The target was an HNH endonuclease family protein from Lactococcus lactis, possibly a single domain of it. Its site combined strands, loops and a helical surface near the C terminus.

Target sequence: MKTRRKKIIKKDGSTELSYEELILSSKGVQHSKLVHRLVAQAFIENPENKPEVNHLDEDKGNNRVENLEWGTRVERSAKAQSQAILSIDEFGTVEKIYSSMNEGGPDGYTRSSISYVLSGKRKKYKDLEWYKINNNVYSLLTGKY

Starting binder, 64 residues: QSLKKLREILAEEIRQMLKQIQKNNGNMSYAQAKRLLKLMELQAEIQKEIEEEEEEEEEEEEEQ

Co-folded model of the target and the binder:
């Protein structure tokens, strides 16, 4: 059984690895299946027939069943819009506190690159460390509710 | 200097708290959140003091 992950170069010049793919041959034709989908289909009930499988830690290579959930594109986008984050510089000084991963976009911070740091695949993005915080922590730190 | 050493100690404590929050899916207790806020405020004050000291040192060197 053979799997692969491809290196993807983003518009901001950063890199990430693709979803893990299982390479199959049938009747002389190669095709691929997404490993995380196969794991979810085998082990996770989907009574609402949701079309997508999400990685809870946002690490596309962590296909353990406990790290997967069925979901929709809308739910994933809404979660990214609601996930509060915080960045610190090399001296430990807080640079930004955002209410969502998308809020950094106007400041030049892409959601996908931040997500890569938050998943632990990368230590820093644009010389900043990035951390998840929940909305209650965000409200306390910023005074916004 | 002692301010820079304190800055380093506080930076590591802040990082440890933030890493612990990440292990808990971004959750922390109210008491822990208040402690983090106090550490962040102290860190910002210390960084400001260090920057002021470095600015004063640069002005003294230029006046010679």
């Amino acid at each position: 059984m053979k799997t692969r992950r491809k290196k993807i170069i983003k518009k901001d010049g950063s890199t990430e690895l693709s979803y893990e793919e299982l390479i199959l041959s049938s009747k002389g034709v190669q095709h691929s299946k997404l490993v995380h989908r196969l794991v979810a289909q085998a082990f996770i009930e989907n009574p609402e027939n949701k079309p997508e499988v999400n990685h809870l830690d946002e690490d596309k290579g962590n296909n353990r069943v406990e790290n997967l959930e069925w979901g929709t594109r809308v739910e994933r986008s809404a979660k990214a819009q609601s996930q509060a984050i915080l960045s610190i510089d090399e001296f430990g000084t807080v640079e930004k506190i955002y209410s969502s991963m998308n809020e950094g976009g106007p400041d030049g911070y892409t959601r996908s690159s931040i997500s890569y740091v938050l998943s632990g695949k990368r230590k820093k993005y644009k010389d900043l460390e990035w951390y998840k915080i929940n909305n209650n922590v965000y409200s306390l730190l910023t005074g916004k509710y | 200097q002692s301010l820079k050493k304190l800055r380093e100690i506080l930076a590591e404590e802040i990082r440890q708290m933030l890493k612990q929050i990440q292990k808990n899916n971004g959750n922390m207790s109210y008491a822990q959140a208040k402690r983090l806020l106090k550490l962040m405020e102290l860190q910002a004050e210390i960084q400001k003091e260090i920057e002021e000291e470095e600015e004063e040192e640069e002005e003294e060197e230029e006046e010679q």

The binder had two helices joined by a loop. Its first helix crossed target L86, I88, E129 and Y131, its loop met target N134 and V137, and its second helix lay against target V94, L140 and L141. Both helices reached the target's loop around F91. All structures and binding outcomes here were computed, not measured.

The first variant changed Q to Y at position 43, and the predicted binding verdict was strongly unfavorable. Binder Q43 had hydrogen-bonded to the backbone of target F91 and rested against target G92. With tyrosine, the binder could not be placed reliably, so the ring may have been too bulky or rigid to stand in for the amide. The starting binder remained the working design.

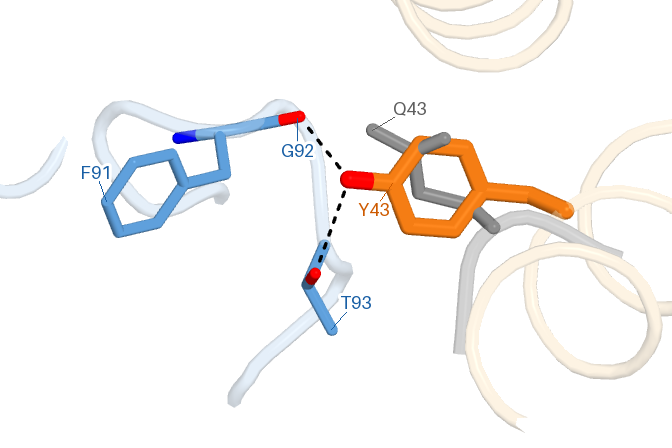
Q to Y at position 43 near target F91, G92 and T93, with the old side chain gray, the new one orange and target residues blue. The close-ups each come from a single predicted structure, whose polar contacts are dashed; only those that persist from model to model count as bonds in the text.

The next variant combined Q to S at position 1, I to A at position 21 and Q to H at position 47. The predicted effect was stronger binding, and it became the working design. Binder Q47 had only grazed target F91 and T93, whereas H47 settled against F91, plausibly a favorable meeting of rings. Neither S1 nor A21 kept steady contact with the target, but no substitution was tested separately.

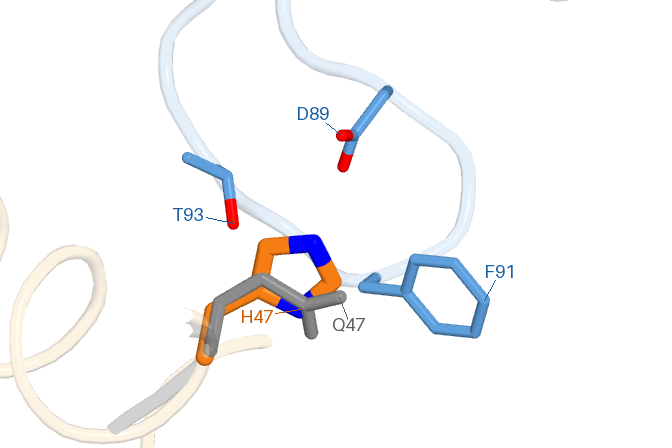
Q to H at position 47, beside target D89, F91 and T93.

With R to E at position 7, L to M at position 18, G to A at position 26 and K to L at position 34, predicted recognition was far poorer than in the working design. Binder position 7 lost target F91, and M18 kept target Y131 but lost L86. Binder A26 touched target K132 and I133, while the hydrogen bonds from binder positions 26 and 27 to target N134 disappeared. The loop may have needed glycine's backbone freedom, though the causes could not be separated.

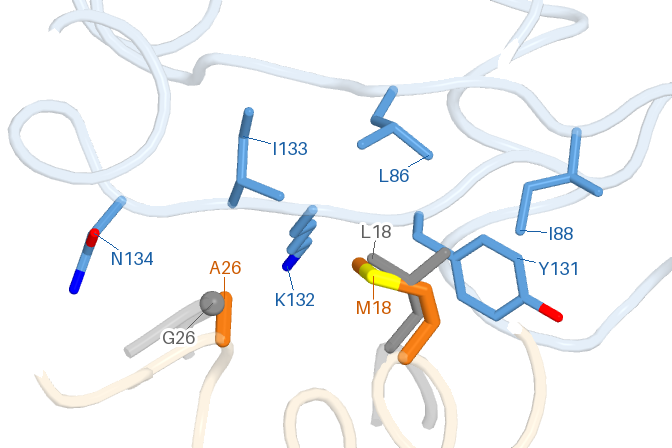
L to M at position 18 and G to A at position 26, with target L86, Y131, K132 and N134.

Changing R to Q at position 15, A to L at position 33 and L to T at position 36 was predicted to reduce affinity sharply. No dependable complex emerged. Glutamine could not reproduce the salt bridge from binder R15 to target E129, and the other substitutions altered side chains that had met target V137 and L141.

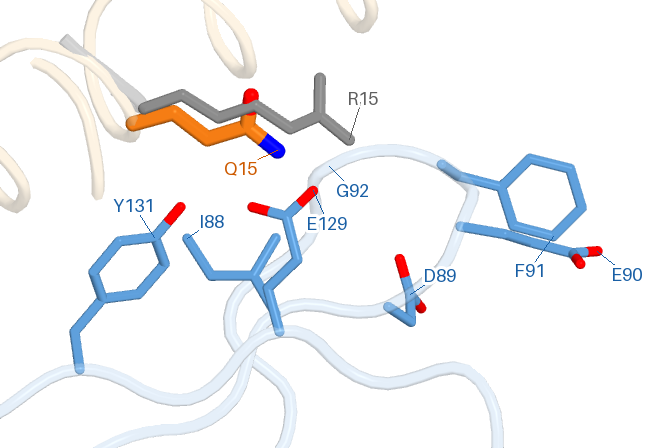
R to Q at position 15, near target I88, E90, E129 and Y131.

For R to L at position 15, L to I at position 18 and Q to R at position 22, modelled affinity decreased greatly. The binding arrangement was uncertain. Leucine removed the charge facing target E129, and arginine replaced an amide that had hydrogen-bonded to the backbones of target L118 and K132. Any of the three substitutions could have contributed.

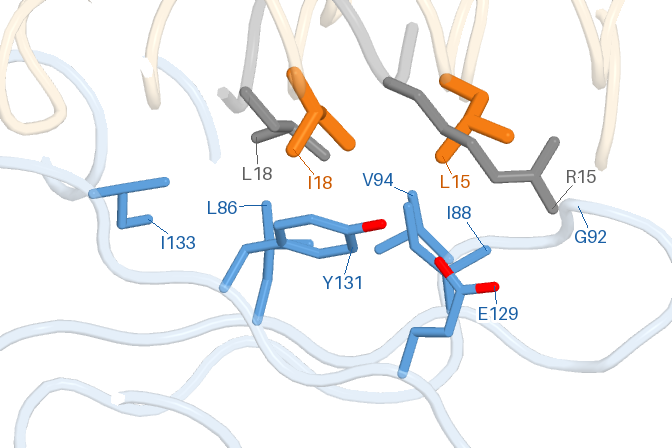
R to L at position 15 and L to I at position 18, with target L86, I88, E129 and Y131.

For R to T at position 7, K to V at position 34 and A to T at position 44, the computed verdict was unfavorable. Binder T7 no longer held target F91, V34 only brushed target L140, and position 44 still made no steady contact. The long hydrocarbon stems of arginine and lysine had probably covered nonpolar surface that shorter residues could not reach.

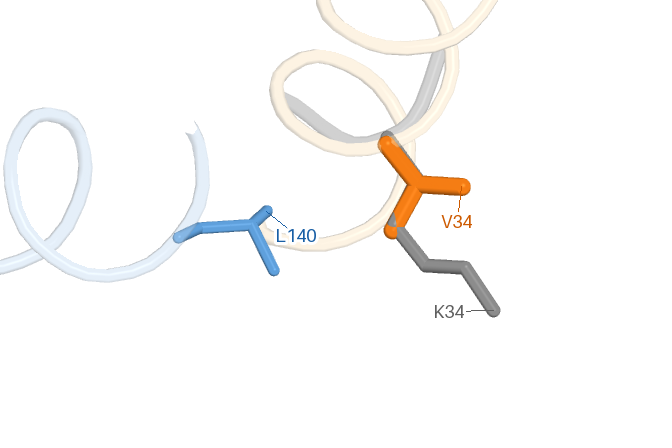
K to V at position 34, beside target L140.

The expected effect of Q to T at position 22 was stronger binding, and this variant became the working design. Binder T22 kept the backbone hydrogen bond and contact with target K132 but gave up target L118 and Y131. Elsewhere, binder M40 gained contact with target L86. A compact polar residue may have seated the helices better, although the contacts did not clearly explain the gain.

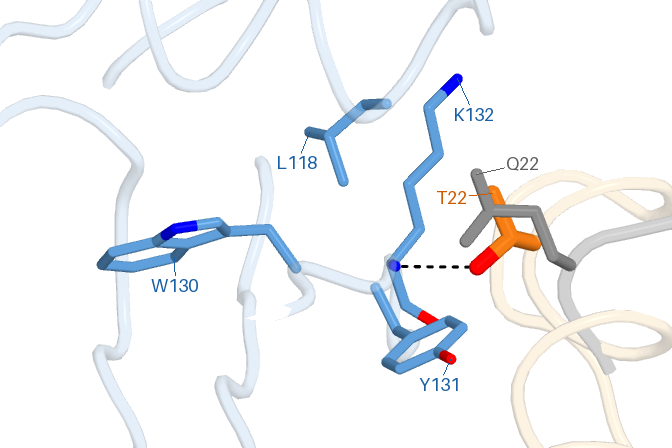
Q to T at position 22, near target L118, Y131 and K132.

In the variant with L to I at position 18, N to W at position 25 and L to Y at position 37, predicted recognition was much poorer. The model settled on no trustworthy arrangement. The original leucines had covered target L86, Y131 and L141, and altered branching or added aromatic bulk may have spoiled the fit.

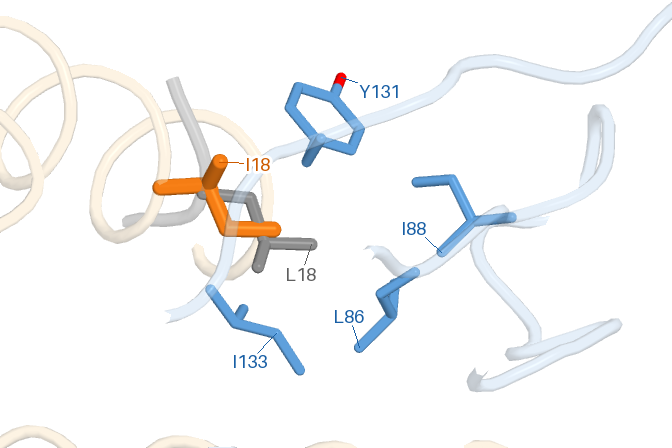
L to I at position 18, with target L86, I88, Y131 and I133.

E to G at position 61 was predicted to roughly preserve affinity. Neither residue made lasting contact from this spot in the binder's acidic tail. The working design kept E61.

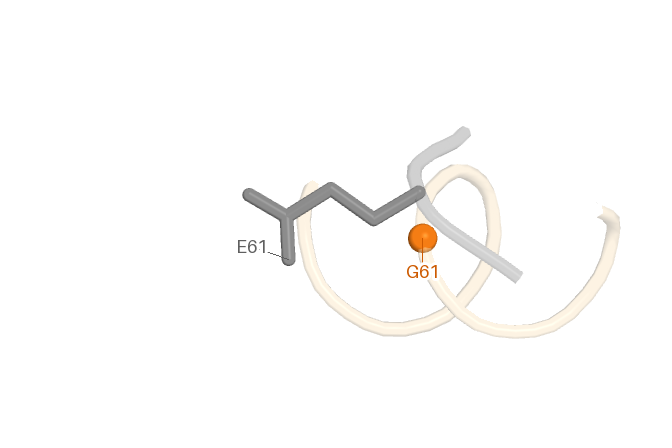
E to G at position 61, with no target residue close enough to be drawn.

With R to H at position 7, A to G at position 21 and M to L at position 28, computed affinity decreased substantially. Binder H7 formed hydrogen bonds to target T93 and the F91 backbone, and L28 still met target V137. However, binder R15 and Q43 lost their backbone hydrogen bonds to target E90 and F91, respectively. The new bonds may have displaced existing ones, and glycine may also have loosened the first helix.

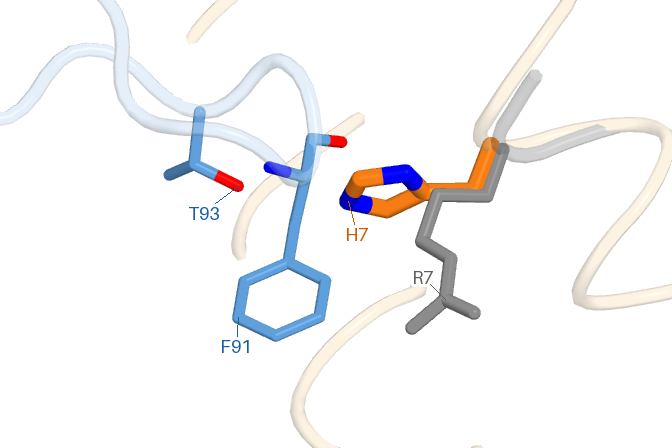
R to H at position 7, beside target F91 and T93.

Looking at R to H at position 15, the predicted verdict was unfavorable. Binder H15 still lay against target I88 and E129 and made hydrogen bonds to target E129 and Y131. It lost the salt bridge and the bond to the target E90 backbone. This lone substitution suggested that a mostly neutral ring was a poor replacement for a long, charged side chain here.

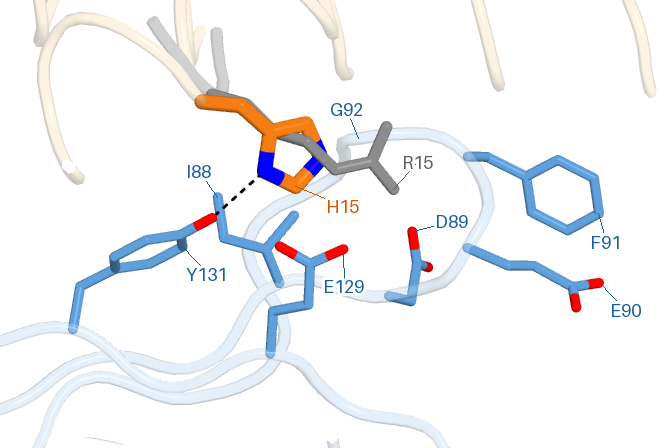
R to H at position 15, near target I88, E90, E129 and Y131.

The next variant had M to L at position 40, Q to N at position 43, H to Q at position 47 and E to G at position 63. Binding was expected to be about unchanged, and it was not carried forward. Binder L40 still covered target V94 and L141, trading L86 for Y145, and N43 kept the bond to the target F91 backbone. Binder Q47 engaged target F91 only weakly, so small gains and losses may have cancelled.

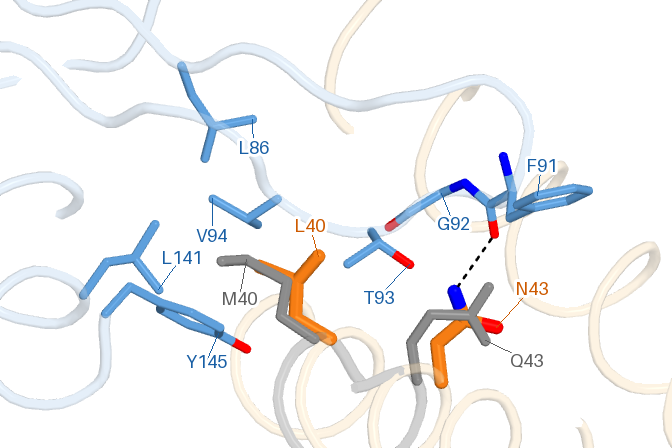
M to L at position 40 and Q to N at position 43, with target F91, V94, L141 and Y145.

With I to L at position 14, R to K at position 15 and L to I at position 36, modelled recognition was poorer than in the working design. Binder L14 and I36 made firmer contact with target I88 and L141, respectively. Binder K15 kept the salt bridge to target E129 but lost the E90 backbone bond, while binder K19 and M40 also lost contacts. Keeping the charge was not enough in this combination.

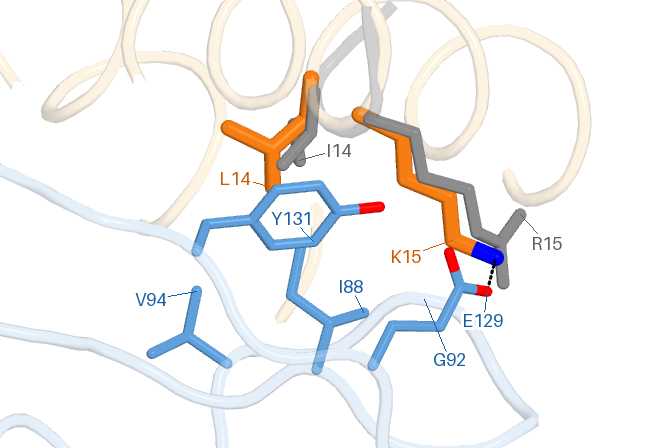
R to K at position 15 and I to L at position 14, with target I88, E129 and Y131.

Changing T to W at position 22, N to S at position 25 and Q to M at position 43 was predicted to reduce affinity greatly. Binder W22 reached target L118 but lost the backbone hydrogen bond to target K132. Binder M43, lacking an amide, lost the bond to target F91 and only skimmed that loop. The added hydrophobic surface apparently did not replace these polar anchors.

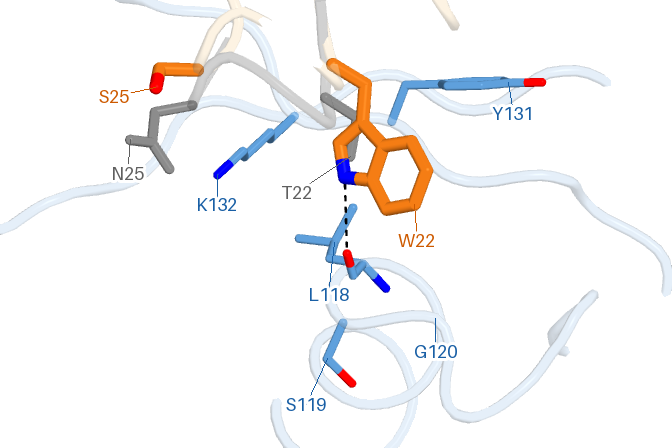
T to W at position 22 and N to S at position 25, near target L118, Y131 and K132.

For L to I at position 18, N to Y at position 27, M to W at position 28 and K to Y at position 34, predicted affinity fell steeply. No reliable complex was obtained. Large rings may have crowded the contacts with target N134, V137 and L140. Isoleucine at binder position 18 again accompanied a severe loss, but always alongside other substitutions.

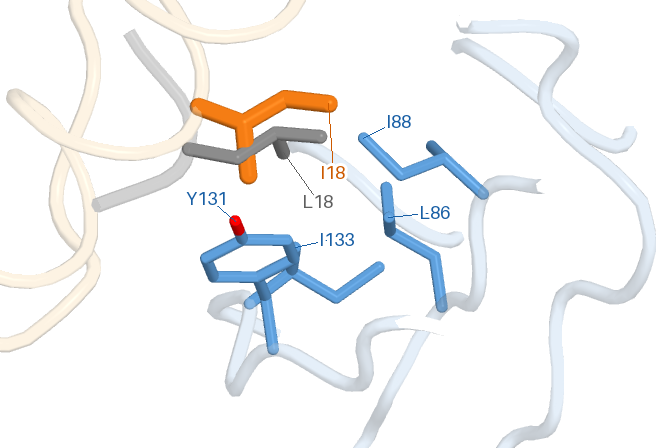
L to I at position 18, facing target L86, I88 and Y131.

For N to A at position 27, M to K at position 28 and Q to E at position 43, the computed verdict was strongly unfavorable. The binder's placement was unresolved. Alanine removed the side chain suited to bonding with target N134, and lysine brought charge toward target V137. Glutamate, unlike glutamine, could not normally donate a hydrogen bond to a backbone carbonyl.

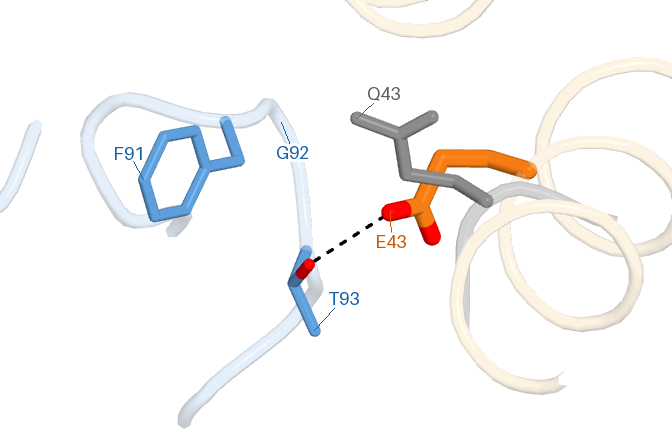
Q to E at position 43, beside target F91, G92 and T93.

With R to E at position 7, M to R at position 28, L to I at position 37 and M to K at position 40, the predicted effect was much weaker binding. There was no credible bound structure to inspect. The binder's methionines had covered target V137, L86, V94 and L141, so placing charges against these nonpolar residues was a plausible cost.

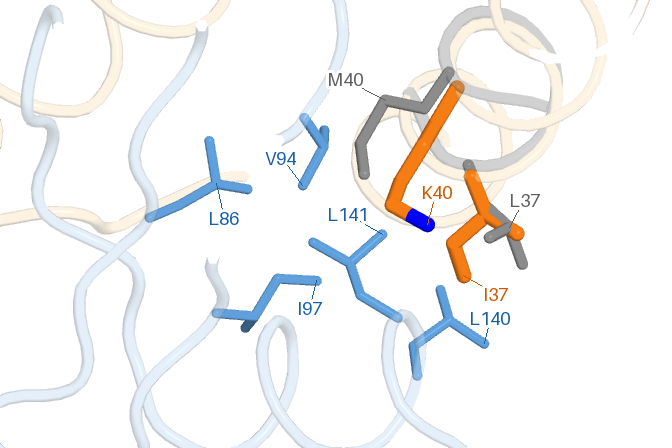
M to K at position 40 and L to I at position 37, with target L86, V94, L140 and L141.

With A to K at position 11, K to A at position 19, L to K at position 37 and M to I at position 40, predicted recognition improved, and the variant became the working design. Binder K11 stretched along target E90, F91 and G92 and bonded to the E90 backbone, which binder R15 released. Binder K37 kept target L141 and added contact and a backbone hydrogen bond with L140. Binder I40 retained target V94 and L141 but not L86, and A19 largely left target Y131. Both new lysines seemed to pair a nonpolar stem with a hydrogen-bonding tip, though neither was tested alone.

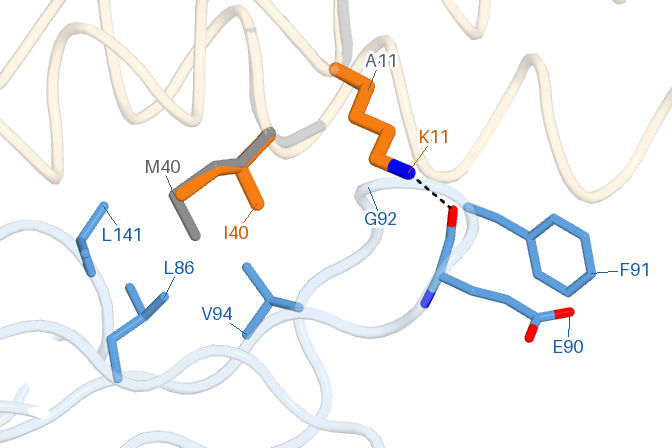
M to I at position 40 and A to K at position 11, with target E90, F91, V94 and L141.

That variant was the best overall, with a confidently modelled interface and far better predicted binding than the start. It carried S1, K11, A19, A21, T22, K37, I40 and H47.

Final binder: SSLKKLREILKEEIRQMLAQATKNNGNMSYAQAKRLKKLIELQAEIHKEIEEEEEEEEEEEEEQ

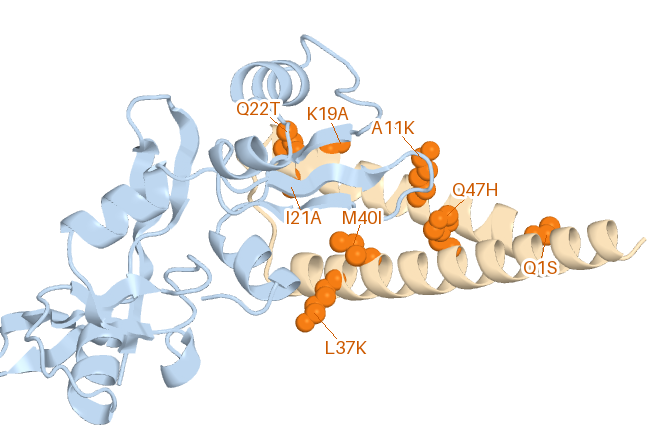
The final complex, with the target pale blue, the binder pale orange and side chains that differ from the start as orange spheres.

For this target, the predictions favored a nonpolar center edged by hydrogen bonds to the target's backbone. The center used binder L18 against target L86 and Y131, M28 against target V137, and an uncharged aliphatic residue at position 40 against target V94 and L141. The target's F91 loop suited binder R7, K11, H47 and an amide at position 43. Binder R15 paired with target E129, compact T22 bonded to target K132, G26 and N27 held target N134, and K37 lay along target L140 and L141.

The predictions argued most directly against tyrosine at binder position 43 and histidine at 15. Combined variants also cautioned against replacing R7, L18 or G26, putting charge at 28 or 40, and adding large aromatics in or near the binder's loop.